A tryptophan in a loop, with a phenylalanine beside it, marked the binding site on the target, a LURP-one-related family protein from the Asgard group (possibly one domain of it). The binder was a helical minibinder of 68 residues. All structures and binding effects described here came from calculation, not from experiment.

Target sequence: METNEQIPGEERQFRVKQKIISLRPVYEIYEEASDKKVAIGRQTWLSFLRSTIHIEDPNENRLLTAKSGLFKKKFELVEPSGEVVGAIERPWFSFGKKFKILYRDEVIKAEGGILGWGFEGYSSSGHFALKLDKKVISLRDEFRVTVGRYMDWLHGVTAAIVVDMMFFQDND

Starting binder sequence: NPPPPPSSEENEAELEYLLRRYLRADKAGDEKGEDYYEQRIAEFIKEYNLDGSVQKIFEKVVKEIAAQ

Co-folded model of the target and the binder:
Amino acid sequence: METNEQIPGEERQFRVKQKIISLRPVYEIYEEASDKKVAIGRQTWLSFLRSTIHIEDPNENRLLTAKSGLFKKKFELVEPSGEVVGAIERPWFSFGKKFKILYRDEVIKAEGGILGWGFEGYSSSGHFALKLDKKVISLRDEFRVTVGRYMDWLHGVTAAIVVDMMFFQDND
Amino acid sequence: NPPPPPSSEENEAELEYLLRRYLRADKAGDEKGEDYYEQRIAEFIKEYNLDGSVQKIFEKVVKEIAAQ
């Protein structure tokens, strides 16, 4: 009976609310089907050179860390074990808002850039991976993430938050 | 007595050179060159405590390369 949470390969939708707490961005992550907060992301706020986003469950257990390299060109997704499970990278001189996500030995790309407000990412094999959509939610501090069966939900949502930070947010 | 630190101008000139190489490698899609200079820049900033200078030099070089 648990069709919304348990169907393998089904797309899952999340709502991400950004707040500023103690001068740092905080991302509250809700699963749309249940309207439950499933994770919280906390971003470091004082560095031109680097940034880190820590993702925790609602009980403050560490789930994932998105850790940047120099100049925030690349973020690695690191599990608590220290394993790097993916990365998000943007070139400094690209036409349009371009990036790539390295995941499970494939590259996920957003073809054709979305004008202003989001993206859809597909694997090199053409499988839907994730979608960030700020335009559908007109609230200034909220966006929707859809994660397909190709990606783990936590990896997909975290990657979307990184892309949002890279292209759609001011950093302090 | 320890030797005097290199001048701010000398260190900033070297940092600018490294940043220019890094950003040109990025523009050309030269991933190996980009990784090499990124590492050089990180080491240089740490060695000479250039954290406070890097943003202005980075932004300067980005503007110059974009204008070419």
């Amino acid at each position: 009976m648990e069709t919304n949470e348990q169907i393998p390969g089904e797309e899952r939708q999340f709502r991400v609310k950004q707040k500023i707490i103690s001068l740092r961005p905080v991302y509250e992550i809700y699963e749309e089907a249940s309207d439950k907060k499933v994770a919280i992301g906390r971003q470091t706020w004082l560095s031109f050179l680097r940034s880190t986003i820590h993702i925790e469950d609602p009980n403050e257990n560490r789930l994932l860390t998105a850790k940047s390299g120099l100049f925030k060109k690349k973020f690695e997704l690191v599990e608590p074990s220290g394993e790097v499970v993916g990365a998000i990278e943007r070139p400094w001189f690209s036409f349009g808002k371009k990036f790539k996500i390295l995941y499970r030995d494939e590259v996920i790309k957003a073809e054709g850039g979305i004008l202003g407000w989001g993206f859809e990412g597909y694997s090199s094999s053409g499988h839907f991976a994730l979608k960030l959509d700020k335009k559908v939610i007109s609230l200034r501090d909220e966006f929707r993430v859809t994660v397909g069966r190709y990606m783990d939900w936590l990896h997909g949502v975290t990657a979307a938050i990184v892309v949002d930070m890279m292209f759609f947010q001011d950093n302090d | 007595n320890p030797p005097p630190p290199p001048s701010s101008e000398e260190n900033e000139a070297e940092l600018e050179y490294l940043l220019r190489r890094y950003l040109r490698a990025d523009k050309a899609g030269d991933e190996k060159g980009e990784d090499y200079y990124e590492q050089r820049i990180a080491e240089f900033i740490k060695e000479y405590n250039l954290d406070g200078s890097v943003q202005k030099i980075f932004e300067k070089v980005v503007k110059e390369i974009a204008a070419q």

In the starting model, the binder's Leu23, Lys27, Val62 and Ile65 gathered around the target's Trp92 and Phe93. Binder Leu19, Tyr22, Glu38 and Ile41 met a second loop, carrying Leu70 and Phe71, while binder Ile45, Val54, Gln55 and Phe58 covered a third, carrying Phe48 and Leu49. The target's Lys73 formed salt bridges with the binder's Asp26 and Glu34. Every swap was made in the binder, on the best design so far, and judged against that design.

The first step changed leucine 23 to aspartate, aspartate 26 to tryptophan and isoleucine 65 to phenylalanine, and computed binding went down. No reliable pose emerged, so the new contacts were unknown. Plausible costs included a charge where Leu23 had lain against the target's Trp92 and Phe93, and the loss of Asp26's salt bridge, but the swaps could not be separated.

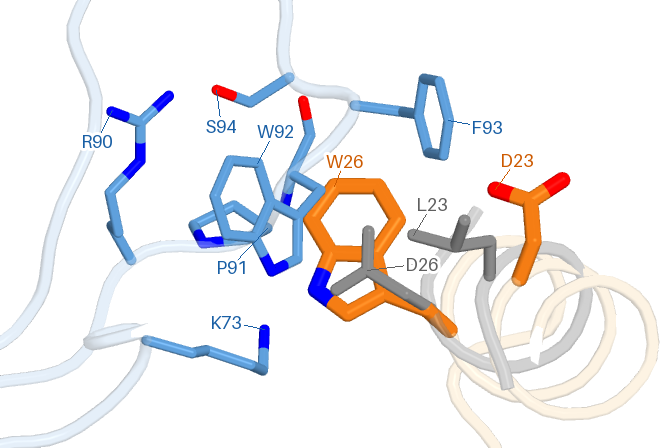
Leucine 23 to aspartate and aspartate 26 to tryptophan, overlaid on the earlier pose near target Lys73, Trp92 and Phe93, with old side chains gray, new ones orange and target residues blue. Only one of the repeated predictions is pictured each time, with dashes for its possible hydrogen bonds; some don't hold up in repeat predictions, and the text doesn't count them.

Valine 62 to methionine, in the third helix, came out ahead in the prediction. Valine had reached only the target's Phe93, whereas the longer, flexible methionine touched Trp92 as well, probably filling the space beside the rings better. Binder Tyr22 also gained a hydrogen bond to Trp92, and binder Asp51 a contact with target Leu49. This became the best design so far.

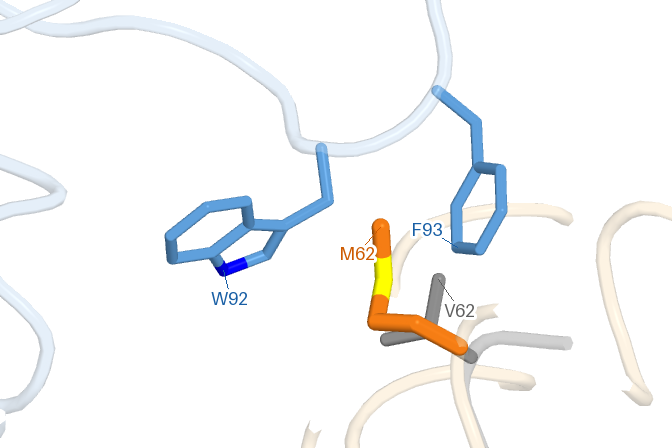
Valine 62 to methionine, beside target Trp92 and Phe93.

The calculation favored the next swap, leucine 23 to phenylalanine in the first helix. The target partners remained Trp92 and Phe93, but a broad aromatic face presumably suited them better than a branched chain. Binder Ala66 came into contact with Phe93, while Asp51 drew back from target Leu49. Phe23 was carried forward with Met62.

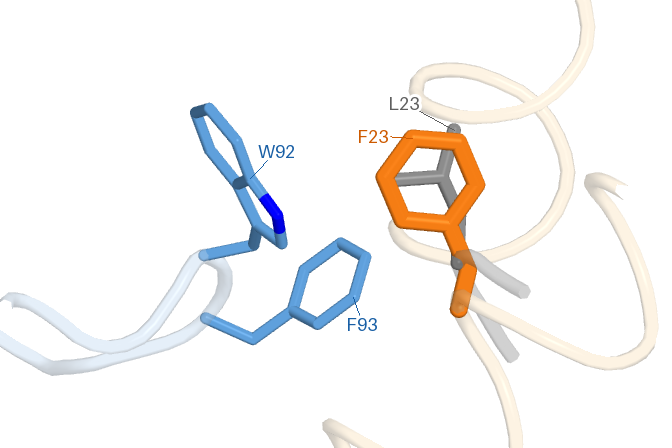
Leucine 23 to phenylalanine, beside target Trp92 and Phe93.

A variant combining glutamate 34 to arginine, glutamate 38 to aspartate and isoleucine 65 to valine was inferior by the score. Arg34 put a positive charge close to the target's Lys73, turning an attraction into a likely repulsion. The shorter Asp38 and Val65 still reached target Leu70 and Phe93, respectively, but binder Asp26 lost its hold on Trp92. The charge reversal was a reasonable suspect, though it was not tested alone.

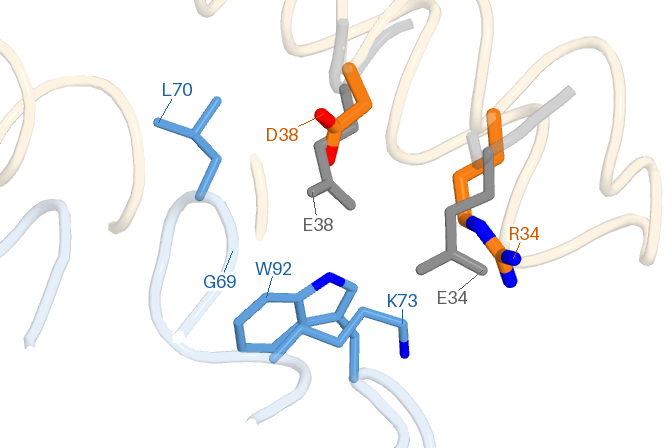
Glutamate 34 to arginine and glutamate 38 to aspartate, near target Leu70, Lys73 and Trp92.

With leucine 19 to phenylalanine, glutamate 31 to aspartate and glutamate 38 to isoleucine, computed binding fell sharply. Phe19 still met the target's Phe71, Ile38 touched both Leu70 and Phe71, and position 31 had no steady partner either way. However, binder Tyr22, Ile41 and Ile45 lost contact with target Phe71, Leu70 and Leu49, respectively. Reshaping the surface around Phe71 may have displaced these neighbors.

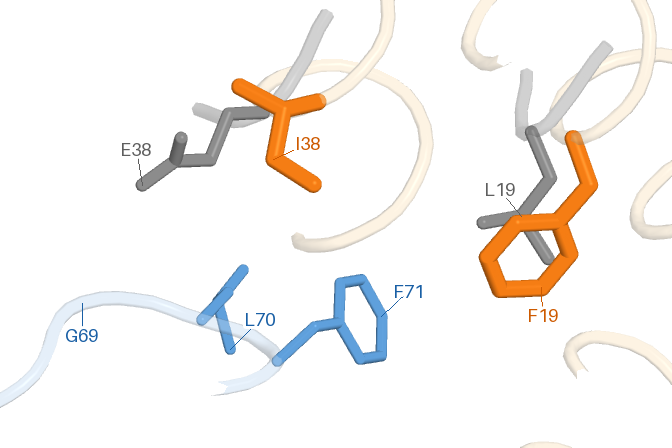
Leucine 19 to phenylalanine and glutamate 38 to isoleucine, near target Leu70 and Phe71.

Isoleucine 45 to leucine, in the second helix, left the prediction essentially unchanged. Both side chains rested on the target's Leu49, as might be expected of nonpolar isomers, and binder Val54 lost its contacts with target Leu49 and Phe71 at no evident net cost. The swap was not retained at this step.

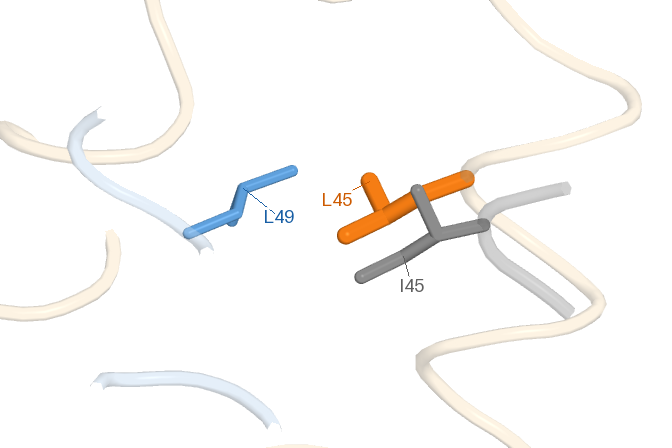
Isoleucine 45 to leucine, beside target Leu49.

Asparagine 11 to aspartate, glutamate 47 to tyrosine and glycine 52 to alanine together made no appreciable difference to the score. None of these positions touched the target steadily before or after, which probably explained the tolerance. The best design so far stayed as it was.

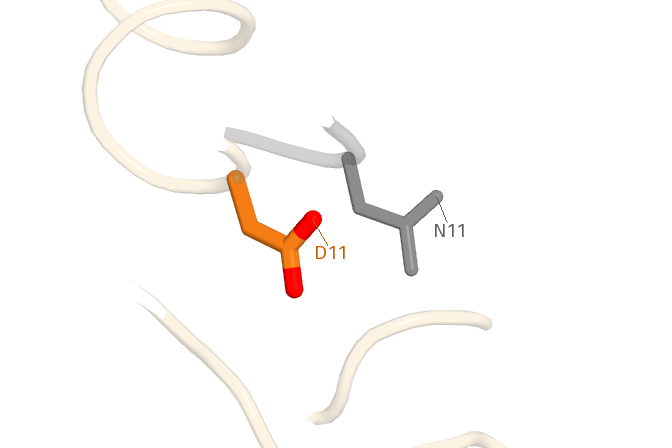
Asparagine 11 to aspartate, with no target residue near enough to be drawn.

Glutamate 38 to tyrosine was disfavored by the calculation. Tyr38 kept the contact with the target's Leu70 and added a hydrogen bond to its backbone, yet binder Tyr22 left target Phe71 and binder Glu34 no longer lay as closely against target Lys73. The ring appeared to make its local gain at the expense of the surrounding fit.

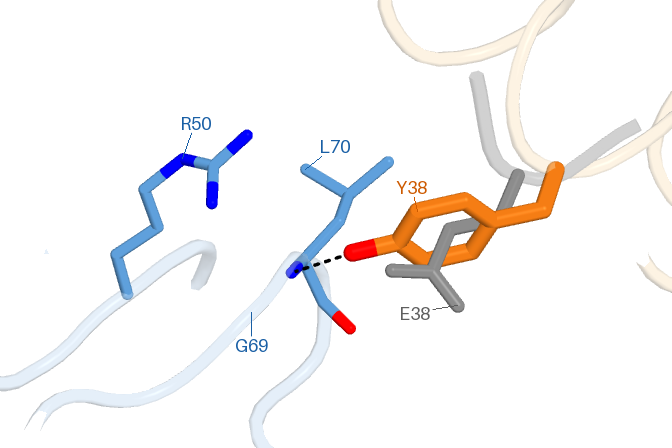
Glutamate 38 to tyrosine, near target Arg50, Gly69 and Leu70.

The step joining phenylalanine 23 to tyrosine, lysine 27 to arginine and glutamine 55 to leucine came out far behind in the prediction. The original residues had contacted the target's Trp92 and Phe93, Phe93 alone, and Phe48, respectively, and the variant could not be placed with confidence. A hydroxyl at position 23 may have been hard to bury among the rings, but either of the other swaps could have contributed.

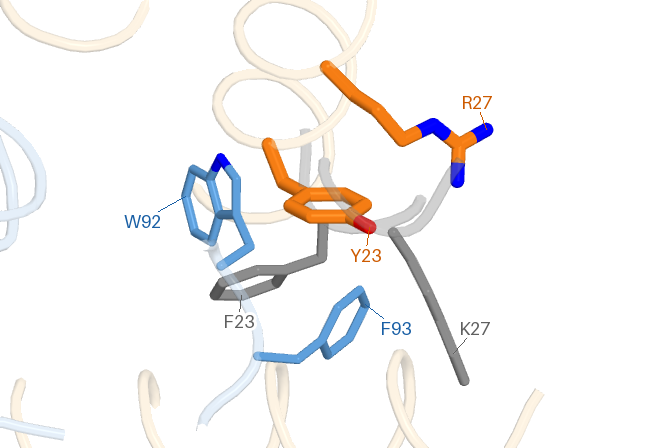
Phenylalanine 23 to tyrosine and lysine 27 to arginine, beside target Trp92 and Phe93.

Leucine 19 to arginine, on its own, sent computed binding steeply down. Leu19, in the first helix, had pressed against the target's Phe71, and without it the model found no dependable arrangement. A long, charged side chain was probably incompatible with this nonpolar spot.

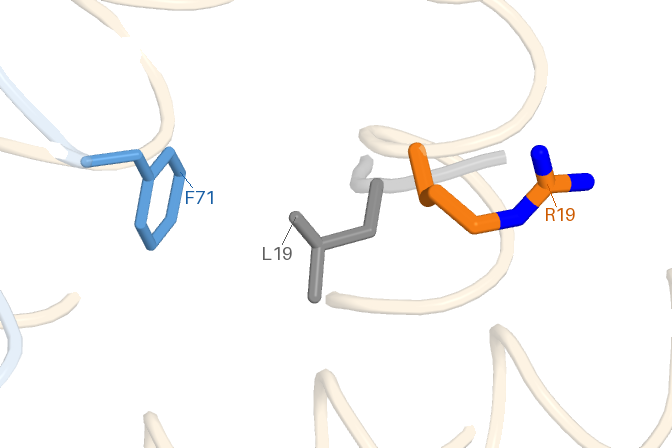
Leucine 19 to arginine, overlaid on the earlier pose beside target Phe71.

Aspartate 26 to glutamate, glutamate 31 to aspartate and aspartate 51 to asparagine gave a design that was inferior by the score. Glu26 preserved the salt bridge to the target's Lys73 and hydrogen bonded to the backbone of Phe93 as well as Trp92. Position 31 remained unengaged, and position 51 still only grazed target Leu49. Apart from looser packing of binder Glu34 on Lys73, the contacts offered little explanation.

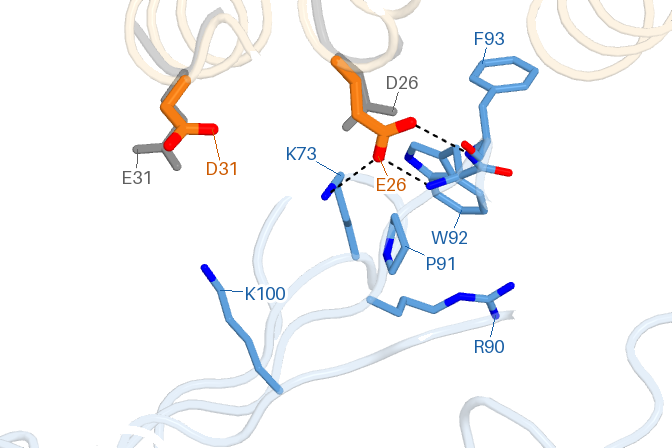
Aspartate 26 to glutamate and glutamate 31 to aspartate, near target Lys73, Trp92, Phe93 and Lys100.

Alanine 42 to tyrosine, in the second helix, came out behind in the prediction. Alanine had just brushed the target's Arg50 and Leu70. Tyrosine settled onto Leu70, but binder Ile41 lost that same partner and Glu34 loosened from target Lys73. As at position 38, a large ring seemed to disturb existing packing.

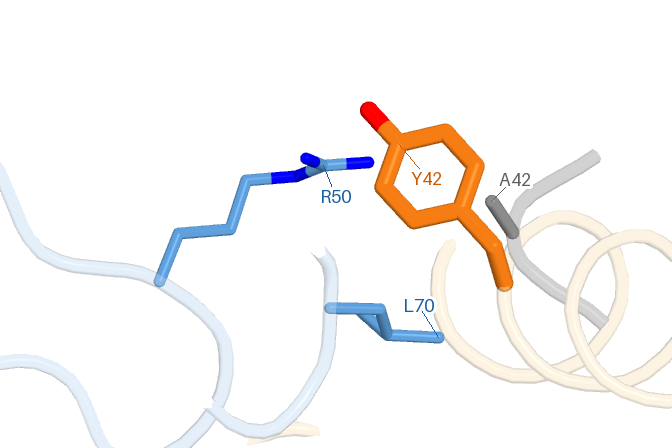
Alanine 42 to tyrosine, near target Arg50 and Leu70.

The calculation strongly disfavored leucine 19 to serine combined with aspartate 26 to isoleucine and isoleucine 41 to valine. Ser19 and Val41 offered less nonpolar surface at positions that had covered the target's Phe71, and the Ile26 side chain could neither pair with Lys73 nor accept a hydrogen bond from the Trp92 backbone. With the pose uncertain, the share of each loss was unknown.

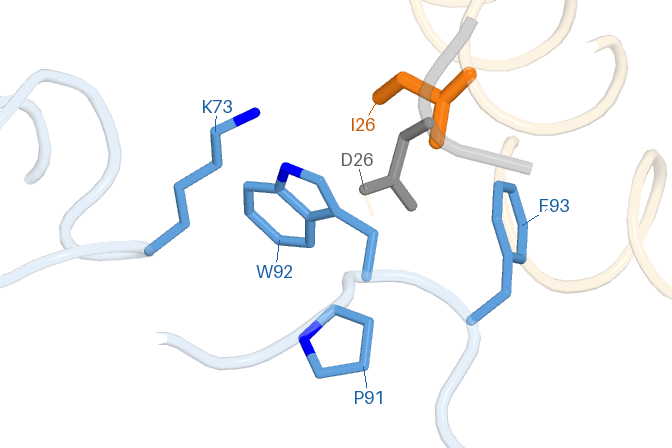
Aspartate 26 to isoleucine, near target Lys73, Pro91, Trp92 and Phe93.

Computed binding also dropped heavily after glutamate 38 to alanine, isoleucine 45 to threonine and valine 54 to glutamine. These positions had lain against the target's Leu70, Leu49, and the Phe48, Leu49 and Phe71 cluster, respectively. No trustworthy pose remained, perhaps because the surface facing this greasy patch had become both sparser and more polar.

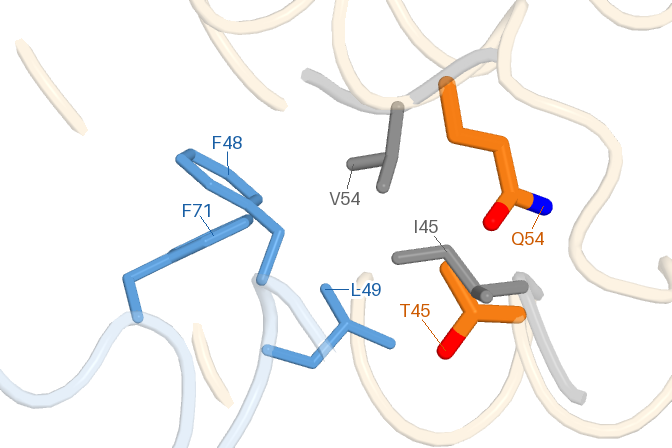
Valine 54 to glutamine and isoleucine 45 to threonine, overlaid on the earlier pose near target Phe48, Leu49 and Phe71.

Isoleucine 45 to threonine, tested alone, was far inferior by the score. The smaller, polar threonine scarcely reached the target's Leu49. Binder Glu38 gained a hydrogen bond to the target's Leu70 backbone, while Asp26 lost its bond to the Trp92 backbone. Since leucine had been tolerated here, position 45 appeared to need a sizable nonpolar group, and this swap could have accounted for much of the preceding step's loss.

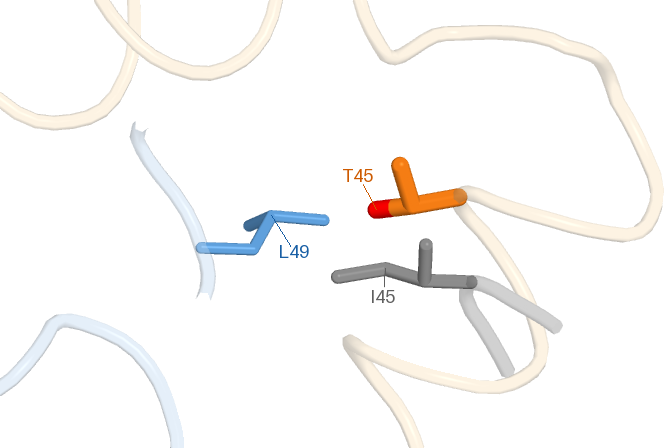
Isoleucine 45 to threonine, beside target Leu49.

Glutamate 34 to asparagine, isoleucine 45 to leucine and glutamine 55 to lysine together raised computed binding. Asn34 stayed against the target's Lys73 without a salt bridge, Leu45 reached Leu70 as well as Leu49, and Lys55 lay on Phe48 as glutamine had. Binder Glu31 also formed a new salt bridge with Lys100, on a target strand. Leu45 had been neutral alone, so the gain probably involved the other swaps or the combination. All three were kept.

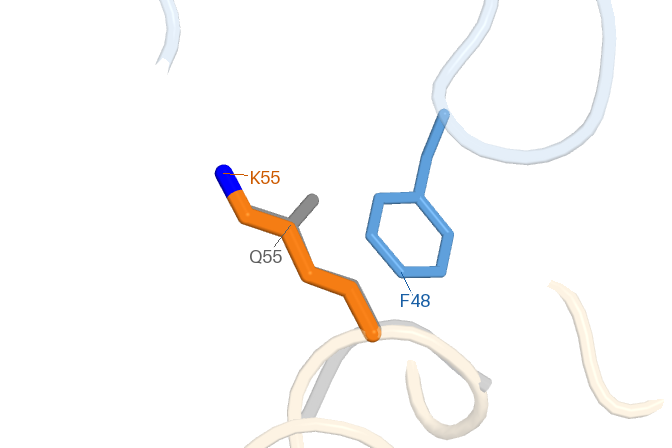
Glutamine 55 to lysine, beside target Phe48.

That variant was the best design overall, far ahead of the start in the prediction and with a confidently modelled interface. It carried Phe23, Asn34, Leu45, Lys55 and Met62.

Final binder sequence: NPPPPPSSEENEAELEYLLRRYFRADKAGDEKGNDYYEQRIAEFLKEYNLDGSVKKIFEKVMKEIAAQ

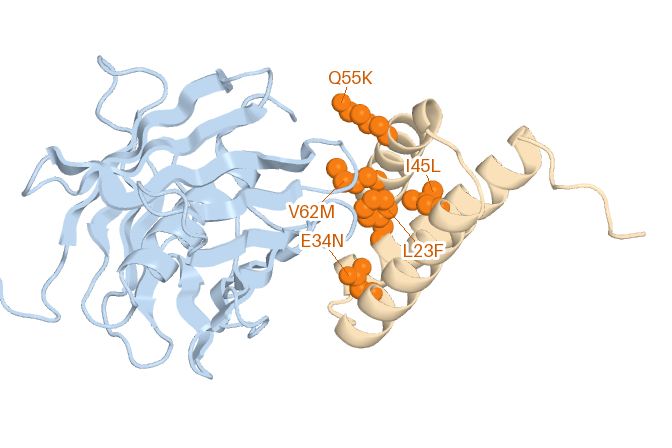
The whole final complex, with the target pale blue, the binder pale orange and side chains that differ from the start as orange spheres.

Overall, the predictions favored close nonpolar packing around the target's loops. Its Trp92 and Phe93 were best served by phenylalanine at binder position 23 and methionine at 62, each supported by a single swap, with Tyr22 hydrogen bonding to Trp92 and Lys27, Ile65 and Ala66 lining Phe93. Target Phe71 was covered by binder Leu19, Tyr22, Ile41 and Phe58, the last also bridging Phe48 and Trp92. Target Leu49 called for leucine or isoleucine at position 45.

Among polar contacts, the favored designs all kept binder Asp26, which paired with target Lys73 and bonded to the backbone of the Trp92 loop. The best also paired Glu31 with target Lys100, while a neutral residue was acceptable at position 34. The calculations argued against arginine at 19, threonine at 45, and tyrosine at 38 or 42, where new contacts came with losses nearby. Less certainly, because the swaps were grouped, they discouraged polar groups at 23 and 54, replacement of Asp26, and a positive charge facing Lys73.